The target is a YabP/YqfC family sporulation protein from Eubacteriales, possibly just one domain of it.

Target sequence: MKEKLPKIQLPRENNLAIYTPRIILQRNRQAIVEGCERILIYDENMIRLQAKKQEICFYGSGLSLQSFQAKSMIIAGTIDKIEYFG

Starting nanobody (the binder), numbered sequentially along the chain: QVQLVESGGGLVRPGGSLRLSCAASGSTESIIRMGWYRQAPGKQRELVARISTYGYIRYADSVKGRFTISRDNAKNAVYLQMNSLKPEDTAVYYCNALEFLGGPSDYWGQGTQVTVSS

Here is the predicted structure of the unmutated complex.
């Protein structure tokens, strides 16, 4: 567990076989997005990701994005809204 | 790792047009966005226009309807068509590329001067 981020328990070996998009939220300050394939928009107020057959858009302020393991991304900042597009 | 080469700046009369070009070279496989920023004397650098590799475009309000950004994905190049130029558009225009490798990194060109004057 890292002190900056709470430890998040994800399914183990079967995670690599799970390609369904999944979002794990820590209140409105952090999201882990599993199954991220592409970054479509990267702005401080808007991050839009392609995750399998869905696009997922995060709106907020001070948003940042970092890779987290294979095909997972961490979004940090103030998250105001999440929209799914299928 | 990424080098940006700008061209197309110059001196033009109000109401005129210019076309800026920027090509990215080097390790370009992880570029996710390219665009143009500008800086006038005594002001902070501001966004003009940017376009993602997947087609999302953003313009500054002050240039909407007058400027058009486009890109050539095969060449990793971006273009800015500037029409109906005004003296307030006078600035150094900088090409920008955003690379994402584990995290975001910005690359900048040396800038090209655009001067709109009678």
């Amino acid at each position: 567990m890292k002190e900056k981020l709470p430890k998040i328990q994800l399914p183990r070996e079967n995670n690599l076989a799970i390609y369904t998009p999944r979002i794990i939220l820590q209140r409105n300050r952090q999201a882990i997005v599993e199954g991220c394939e592409r970054i479509l928009i990267y702005d401080e107020n808007m991050i839009r990701l392609q995750a399998k057959k869905q696009e997922i858009c995060f709106y907020g302020s001070g948003l940042s994005l970092q890779s987290f393991q294979a095909k997972s991304m961490i979004i940090a900042g103030t998250i105001d809204k999440i929209e799914y597009f299928g | 790792q990424v080098q940006l080469v700008e061209s197309g700046g110059g001196l033009v009369r109000p109401g005129g047009s210019l076309r800026l070009s920027c090509a990215a070279s080097g390790s370009t496989e992880s570029i996710i966005r390219m665009g143009w920023y500008r800086q006038a004397p005594g002001k902070q650098r501001e966004l003009v226009a940017r376009i993602s590799t997947y087609g999302y475009i953003r313009y500054a309000d002050s240039v909407k309807g007058r400027f058009t950004i486009s890109r050539d994905n095969a060449k990793n190049a971006v273009y800015l068509q500037m029409n109906s130029l005004k003296p307030e558009d006078t600035a150094v225009y900088y090409c920008n590329a955003l690379e994402f490798l584990g995290g975001p990194s910005d690359y900048w060109g040396q800038g090209t001067q655009v001067t709109v004057s009678s």

Every structure and every effect on binding described here comes from computation, not from experiment.

What happens when the binder takes two CDR2 substitutions, arginine 50 to tyrosine and tyrosine 54 to phenylalanine?

Predicted affinity rises, and this variant becomes the working design. Arg50 formed a salt bridge with the target's Asp43; Tyr50 hydrogen-bonds to that residue and packs against it, while the binder's Arg33 loses its own bridge there. Phe54 lies against the target's Arg38 and Leu40, as tyrosine did. Ring packing may suit Asp43's surroundings better than a crowd of arginines, though either substitution could supply the gain.

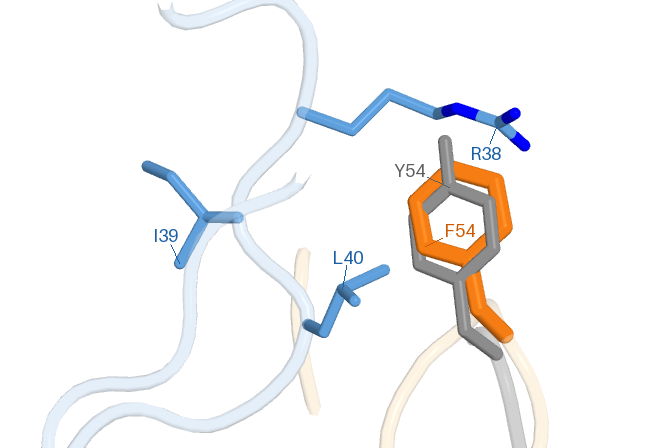
Tyrosine 54 to phenylalanine beside the target's Arg38, Ile39 and Leu40, with the old side chain gray, the new one orange and target residues blue. Throughout, dashed lines are the polar contacts of just the one model drawn; a bond that most other predictions lack is treated as absent in the text.

How does the binder respond to phenylalanine 100 to leucine and glycine 102 to asparagine, both in CDR3?

Computed binding goes down sharply, and no reliable pose emerges. In the working design, Phe100 rests on the target's Ile39, Leu65, Gln66 and Met73, and Gly102 makes a backbone hydrogen bond with the target's Ser67. Leucine may underfill this largely hydrophobic patch, or the loop may need glycine's flexibility.

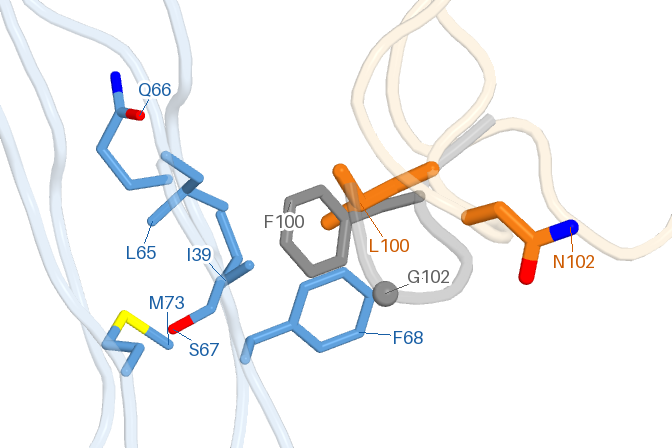
Phenylalanine 100 to leucine and glycine 102 to asparagine, near the target's Ile39, Leu65, Ser67 and Met73.

What comes of tyrosine 50 to asparagine in the binder's CDR2, with glycine 103 to asparagine in CDR3?

The variant scores far below the working design. Asn50 keeps the hydrogen bond to the target's Asp43 but lacks the ring's packing, and the binder's Arg33 regains its salt bridge there. Gly103 grazed the target's Leu65 and Gln66; Asn103 grazes only Gln66. Polar bonds may be a poor replacement for packing at position 50, although losing the glycine could also be costly.

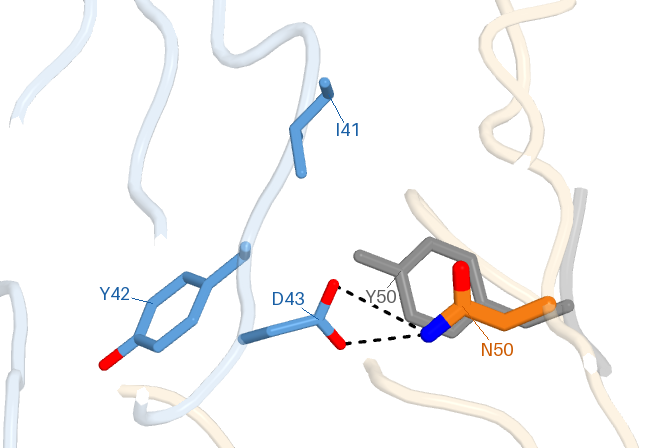
Tyrosine 50 to asparagine, with the target's Ile41, Tyr42 and Asp43.

What is the effect of arginine 33 to tryptophan in the binder's CDR1, together with tyrosine 50 to glycine?

The pair is predicted to destabilize the complex severely, leaving the binder's placement uncertain. Arg33 had hydrogen-bonded to the backbone of the target's Tyr42, and Tyr50 had bonded to and covered the target's Asp43. A rigid tryptophan probably cannot copy arginine's reach, and glycine has no side chain to offer.

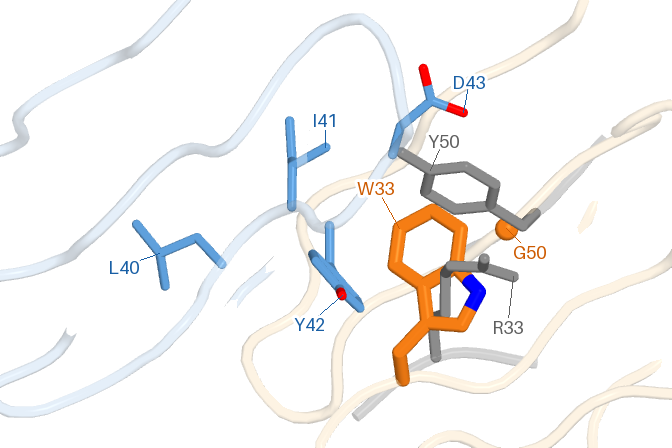
Arginine 33 to tryptophan and tyrosine 50 to glycine, by the target's Leu40, Ile41, Tyr42 and Asp43.

How does a variant with tyrosine 56 to isoleucine and phenylalanine 100 to tyrosine fare?

Predicted affinity falls steeply, with no dependable model of the complex. The binder's Tyr56, in CDR2, had packed against the target's Leu40, Ile41 and Arg48 and hydrogen-bonded to its Glu55, a bond isoleucine cannot make. Tyrosine at binder position 100 might also push a hydroxyl into the nonpolar patch around the target's Ile39, Leu65 and Met73.

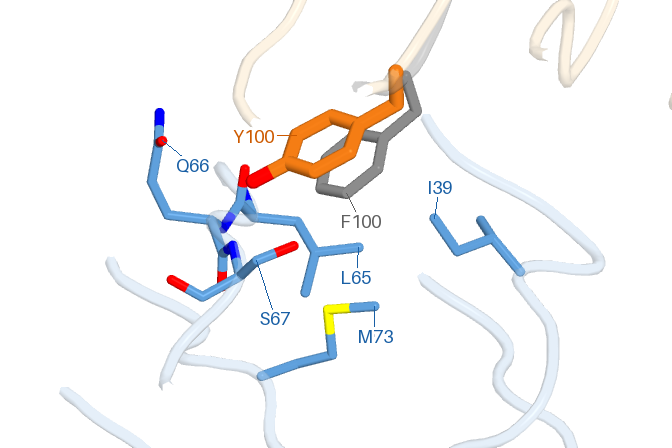
Phenylalanine 100 to tyrosine, overlaid on the earlier design's pose, among the target's Ile39, Leu65, Gln66 and Met73.

What do leucine 98 to phenylalanine and glycine 102 to tyrosine do in the binder's CDR3?

They send computed binding far down, and the pose can no longer be trusted. Leu98 had sat against the target's Tyr42, while Gly102 paired with the backbone of the target's Ser67. The added rings may crowd the loop. Both variants that replace Gly102 fare badly, though each carries a second change.

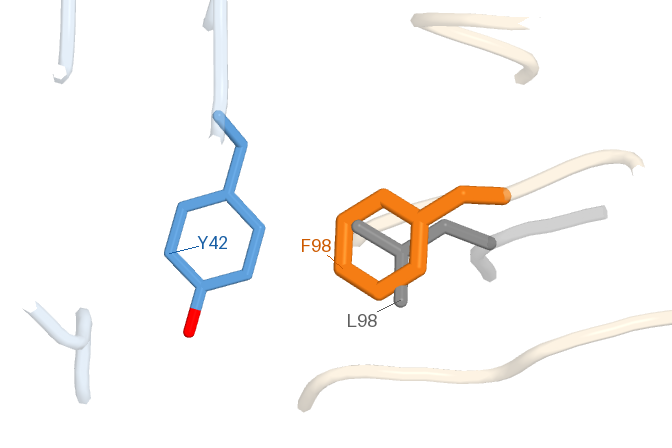
Leucine 98 to phenylalanine next to the target's Tyr42.

What follows from tyrosine 50 to phenylalanine and proline 104 to leucine in the binder?

This variant scores above the working design and takes its place. Phe50 still packs on the target's Asp43, without the hydrogen bond. In CDR3, Pro104 touched the target's Tyr42, whereas Leu104 reaches both Tyr42 and Leu65.

The pose also shifts. The binder's Tyr56 now hydrogen-bonds to the target's Asp43 and packs against it and Met46. Meanwhile, the binder's Ile32 leaves the target's Tyr42, Phe54 leaves its Arg38, and Ser52 loses a bond to its Leu40 backbone. Broader hydrophobic contact is a plausible benefit, but the two substitutions and the shift cannot be separated.

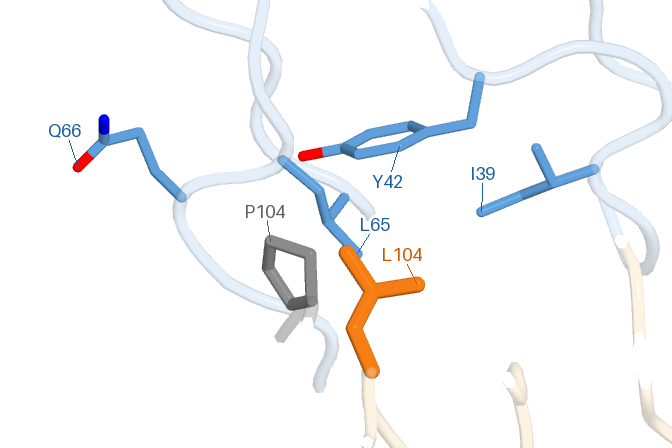
Proline 104 to leucine, with the target's Ile39, Tyr42, Leu65 and Gln66.

What does phenylalanine 54 to valine do on its own?

Computed binding goes up, and the working design adopts Val54. In the shifted pose, the binder's Phe54 packed only on the target's Leu40; valine meets both Leu40 and Ile41. A compact, branched side chain seems to nest against these aliphatic strand residues better than a ring does.

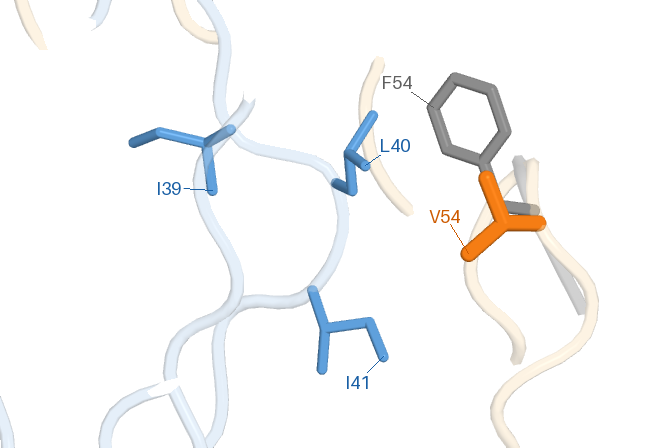
Phenylalanine 54 to valine alongside the target's Ile39, Leu40 and Ile41.

How does the complex respond to arginine 58 to glycine in the binder's CDR2, paired with leucine 98 to phenylalanine?

A large destabilization is predicted. Arg58 packed and formed a salt bridge with the target's Asp43 and hydrogen-bonded to its Asn45; Gly58 makes no lasting contact. Phe98 meets the target's Tyr42 as leucine did. The binder's Ser52 recovers its bond to the target's Leu40 backbone, but Val54 loses the target's Ile41 and Tyr56 loses its Asp43. The loosening around Asp43 is a likely cause, though Phe98 may contribute.

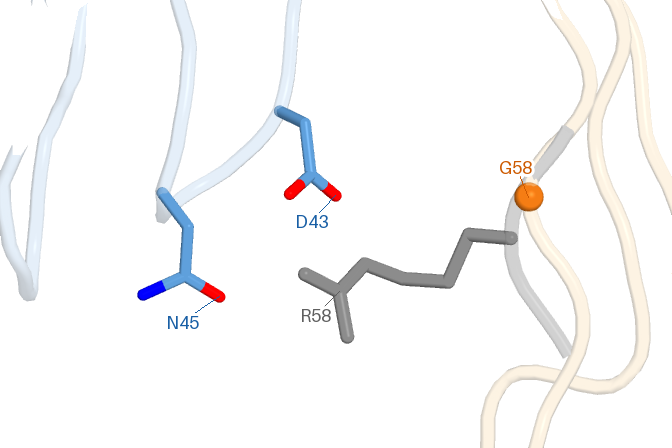
Arginine 58 to glycine near the target's Asp43 and Asn45.

What is the result of arginine 33 to tyrosine alone?

Predicted affinity falls a long way, and no convincing pose is found. The binder's Arg33 had hydrogen-bonded to the backbone of the target's Tyr42. Since nothing else is substituted, the loss traces to this position, where a long, flexible hydrogen-bond donor apparently does something an aromatic ring cannot.

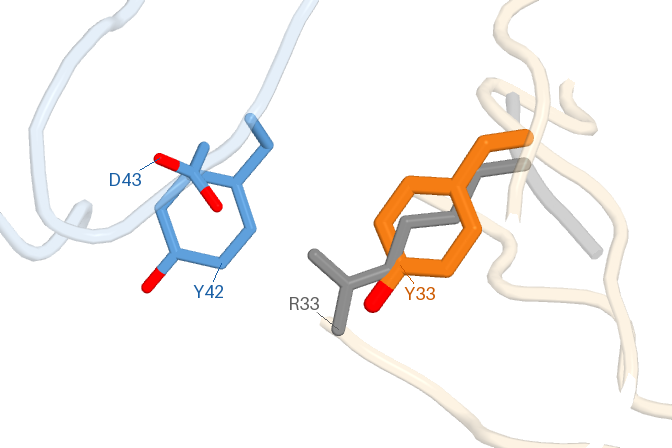
Arginine 33 to tyrosine, with the target's Tyr42 and Asp43.

What about leucine 104 to arginine in the binder?

It scores below the working design. Leu104 packed against the target's Tyr42 and Leu65, while Arg104 only brushes Tyr42. The binder's Phe100 also trades contact with the target's Met73 for Tyr42. A charged side chain appears ill suited to this hydrophobic spot and may unsettle the neighboring ring.

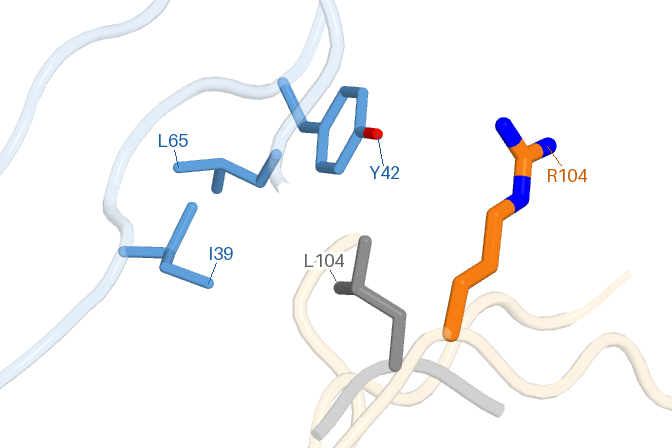
Leucine 104 to arginine beside the target's Ile39, Tyr42 and Leu65.

Where do phenylalanine 50 to tyrosine and valine 54 to tryptophan leave the binder?

Computed binding goes down. Tyr50 adds a hydrogen bond to the packing on the target's Asp43, and Trp54 keeps valine's contacts with the target's Leu40 and Ile41 while extending to its Arg48. These added contacts do not explain the decline. Bulk at position 54 could be a burden, as could the cost of stripping water from the new hydroxyl.

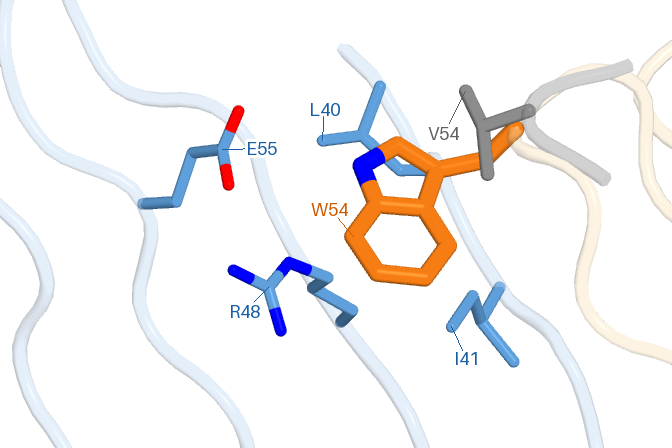
Valine 54 to tryptophan, with the target's Leu40, Ile41, Arg48 and Glu55.

How does the binder do with valine 54 to tyrosine and arginine 58 to lysine?

The variant is predicted to destabilize the complex. Tyr54 retains the target's Leu40 and Ile41, packs on its Arg48, and hydrogen-bonds to Arg48 and Glu55. Lys58 keeps the packing and salt bridge at the target's Asp43 and adds a bridge to Glu44, but lacks arginine's bond to Asn45. The contacts give no clear cause, though the result fits a preference for a small residue at binder position 54.

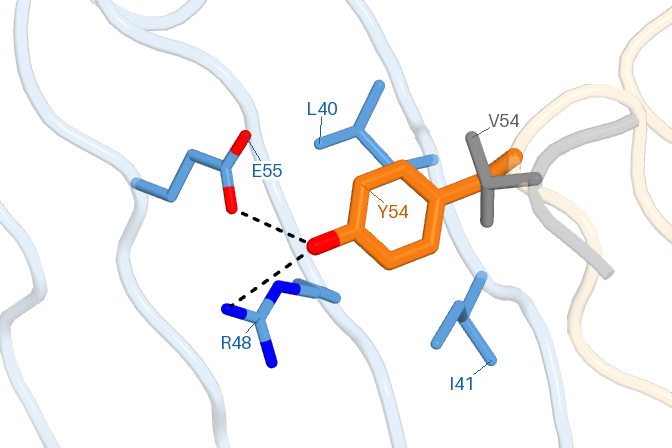
Valine 54 to tyrosine among the target's Leu40, Ile41, Arg48 and Glu55.

What happens with tyrosine 56 to phenylalanine and phenylalanine 100 to valine?

Predicted affinity falls heavily. The binder's Phe56 preserves the packing on the target's Ile41, Asp43 and Met46 but cannot hydrogen-bond to Asp43. The binder's Val100 still touches the target's Ile39 and Phe68, yet falls short of Leu65 and Met73, which phenylalanine covered. Both the missing hydroxyl and the underfilled patch could matter.

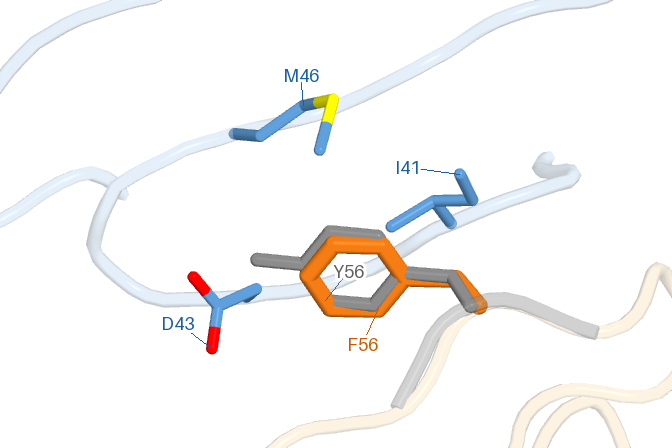
Tyrosine 56 to phenylalanine, with the target's Ile41, Asp43 and Met46.

And if phenylalanine 100 to valine is combined with phenylalanine 50 to valine?

The variant scores well below the working design, by a wide margin. The binder's Val50 hardly reaches the target's Asp43, where the ring had packed, and Val100 again gives up the target's Leu65 and Met73. Large losses in both variants carrying Val100 suggest that this patch needs a bigger side chain, though neither tests it alone.

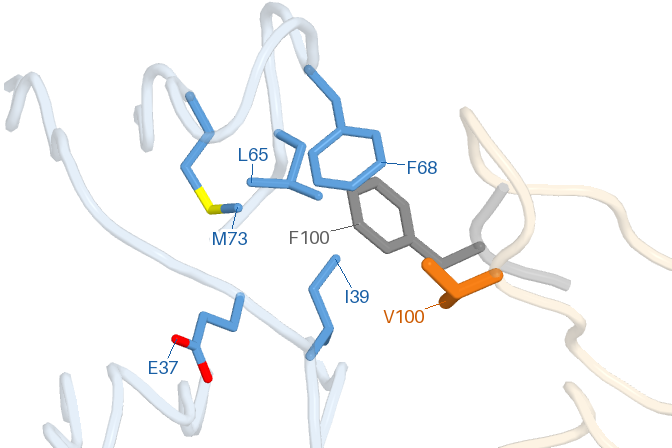
Phenylalanine 100 to valine near the target's Ile39, Leu65, Phe68 and Met73.

What comes of serine 52 to asparagine in the binder's CDR2, with leucine 104 to glutamate?

Computed binding goes down a great deal. Ser52 only skimmed the target's Leu40 and Ile41; Asn52 packs on Ile41 and hydrogen-bonds to the target's Tyr42 backbone. Glu104 bonds to and packs on that same Tyr42 but gives up leucine's contact with the target's Leu65. The binder's Ile32 regains Tyr42, while Phe100 loses the target's Phe68. As with arginine at 104, a charge may disturb the hydrophobic cluster, although Asn52 could share the blame.

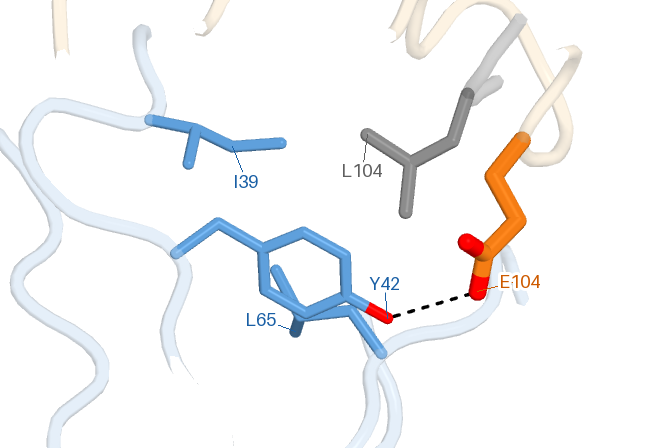
Leucine 104 to glutamate, with the target's Ile39, Tyr42 and Leu65.

How does the binder respond to arginine 33 to phenylalanine alongside leucine 104 to glutamate?

Predicted affinity falls drastically, and the model settles on no reliable pose. Phenylalanine's side chain cannot make Arg33's hydrogen bond to the target's Tyr42 backbone, and glutamate puts a charge where leucine packed against the target's Tyr42 and Leu65. Either could account for the loss, given the other variants at these positions.

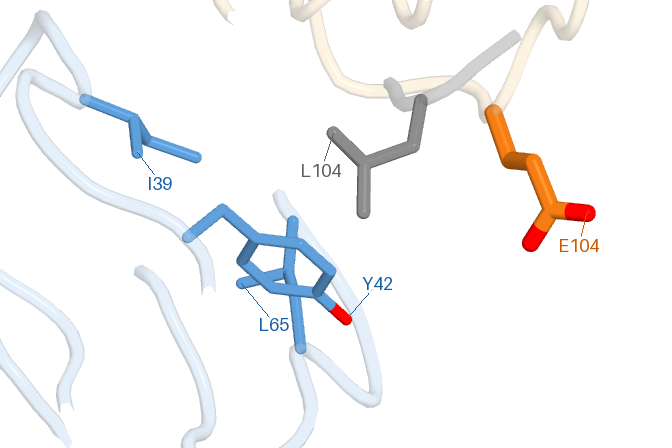
Leucine 104 to glutamate, overlaid on the earlier design's pose, beside the target's Ile39, Tyr42 and Leu65.

Which design comes out best overall?

It is the working design carrying arginine 50 to phenylalanine, tyrosine 54 to valine and proline 104 to leucine. It scores far above the starting nanobody, and its interface is predicted with confidence.

Final sequence: QVQLVESGGGLVRPGGSLRLSCAASGSTESIIRMGWYRQAPGKQRELVAFISTVGYIRYADSVKGRFTISRDNAKNAVYLQMNSLKPEDTAVYYCNALEFLGGLSDYWGQGTQVTVSS

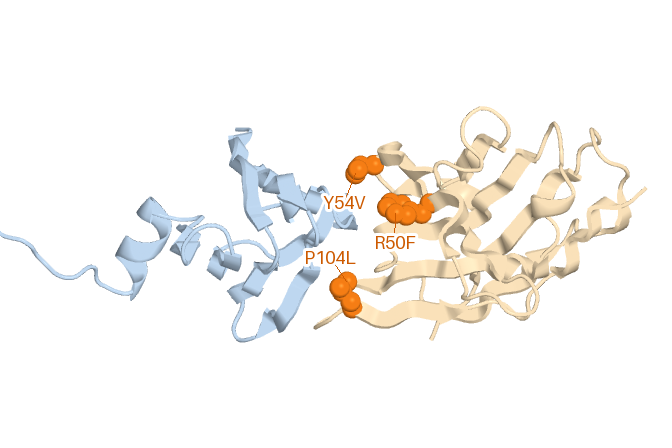
The whole final complex, with the target pale blue, the binder pale orange and side chains that differ from the start as orange spheres.

What does this target want from a binder?

The predictions favor hydrophobic coverage of the target's strands, held by a few well-placed polar bonds. In CDR3, that means Phe100 against the target's Ile39, Leu65, Phe68 and Met73, with leucines at 98 and 104 on its Tyr42 and Leu104 also reaching its Leu65. In CDR1, Ile32 covers the target's Ile39, and Arg33 bonds to its Tyr42 backbone. In CDR2, a compact Val54 suits the target's Leu40 and Ile41, while the target's Asp43 is met by a ring at binder position 50, a hydroxyl from Tyr56 and a salt bridge from Arg58.

The predictions argue against aromatics at binder position 33, large rings at 54 and charge at 104, each supported by a single substitution. Less certainly, since those changes came in pairs, they disfavor replacing Phe100, enlarging Leu98, shrinking positions 50, 56 or 58, and losing the CDR3 glycines. Extra hydrogen bonds or salt bridges do not by themselves raise predicted affinity; close nonpolar fit appears to be the better guide.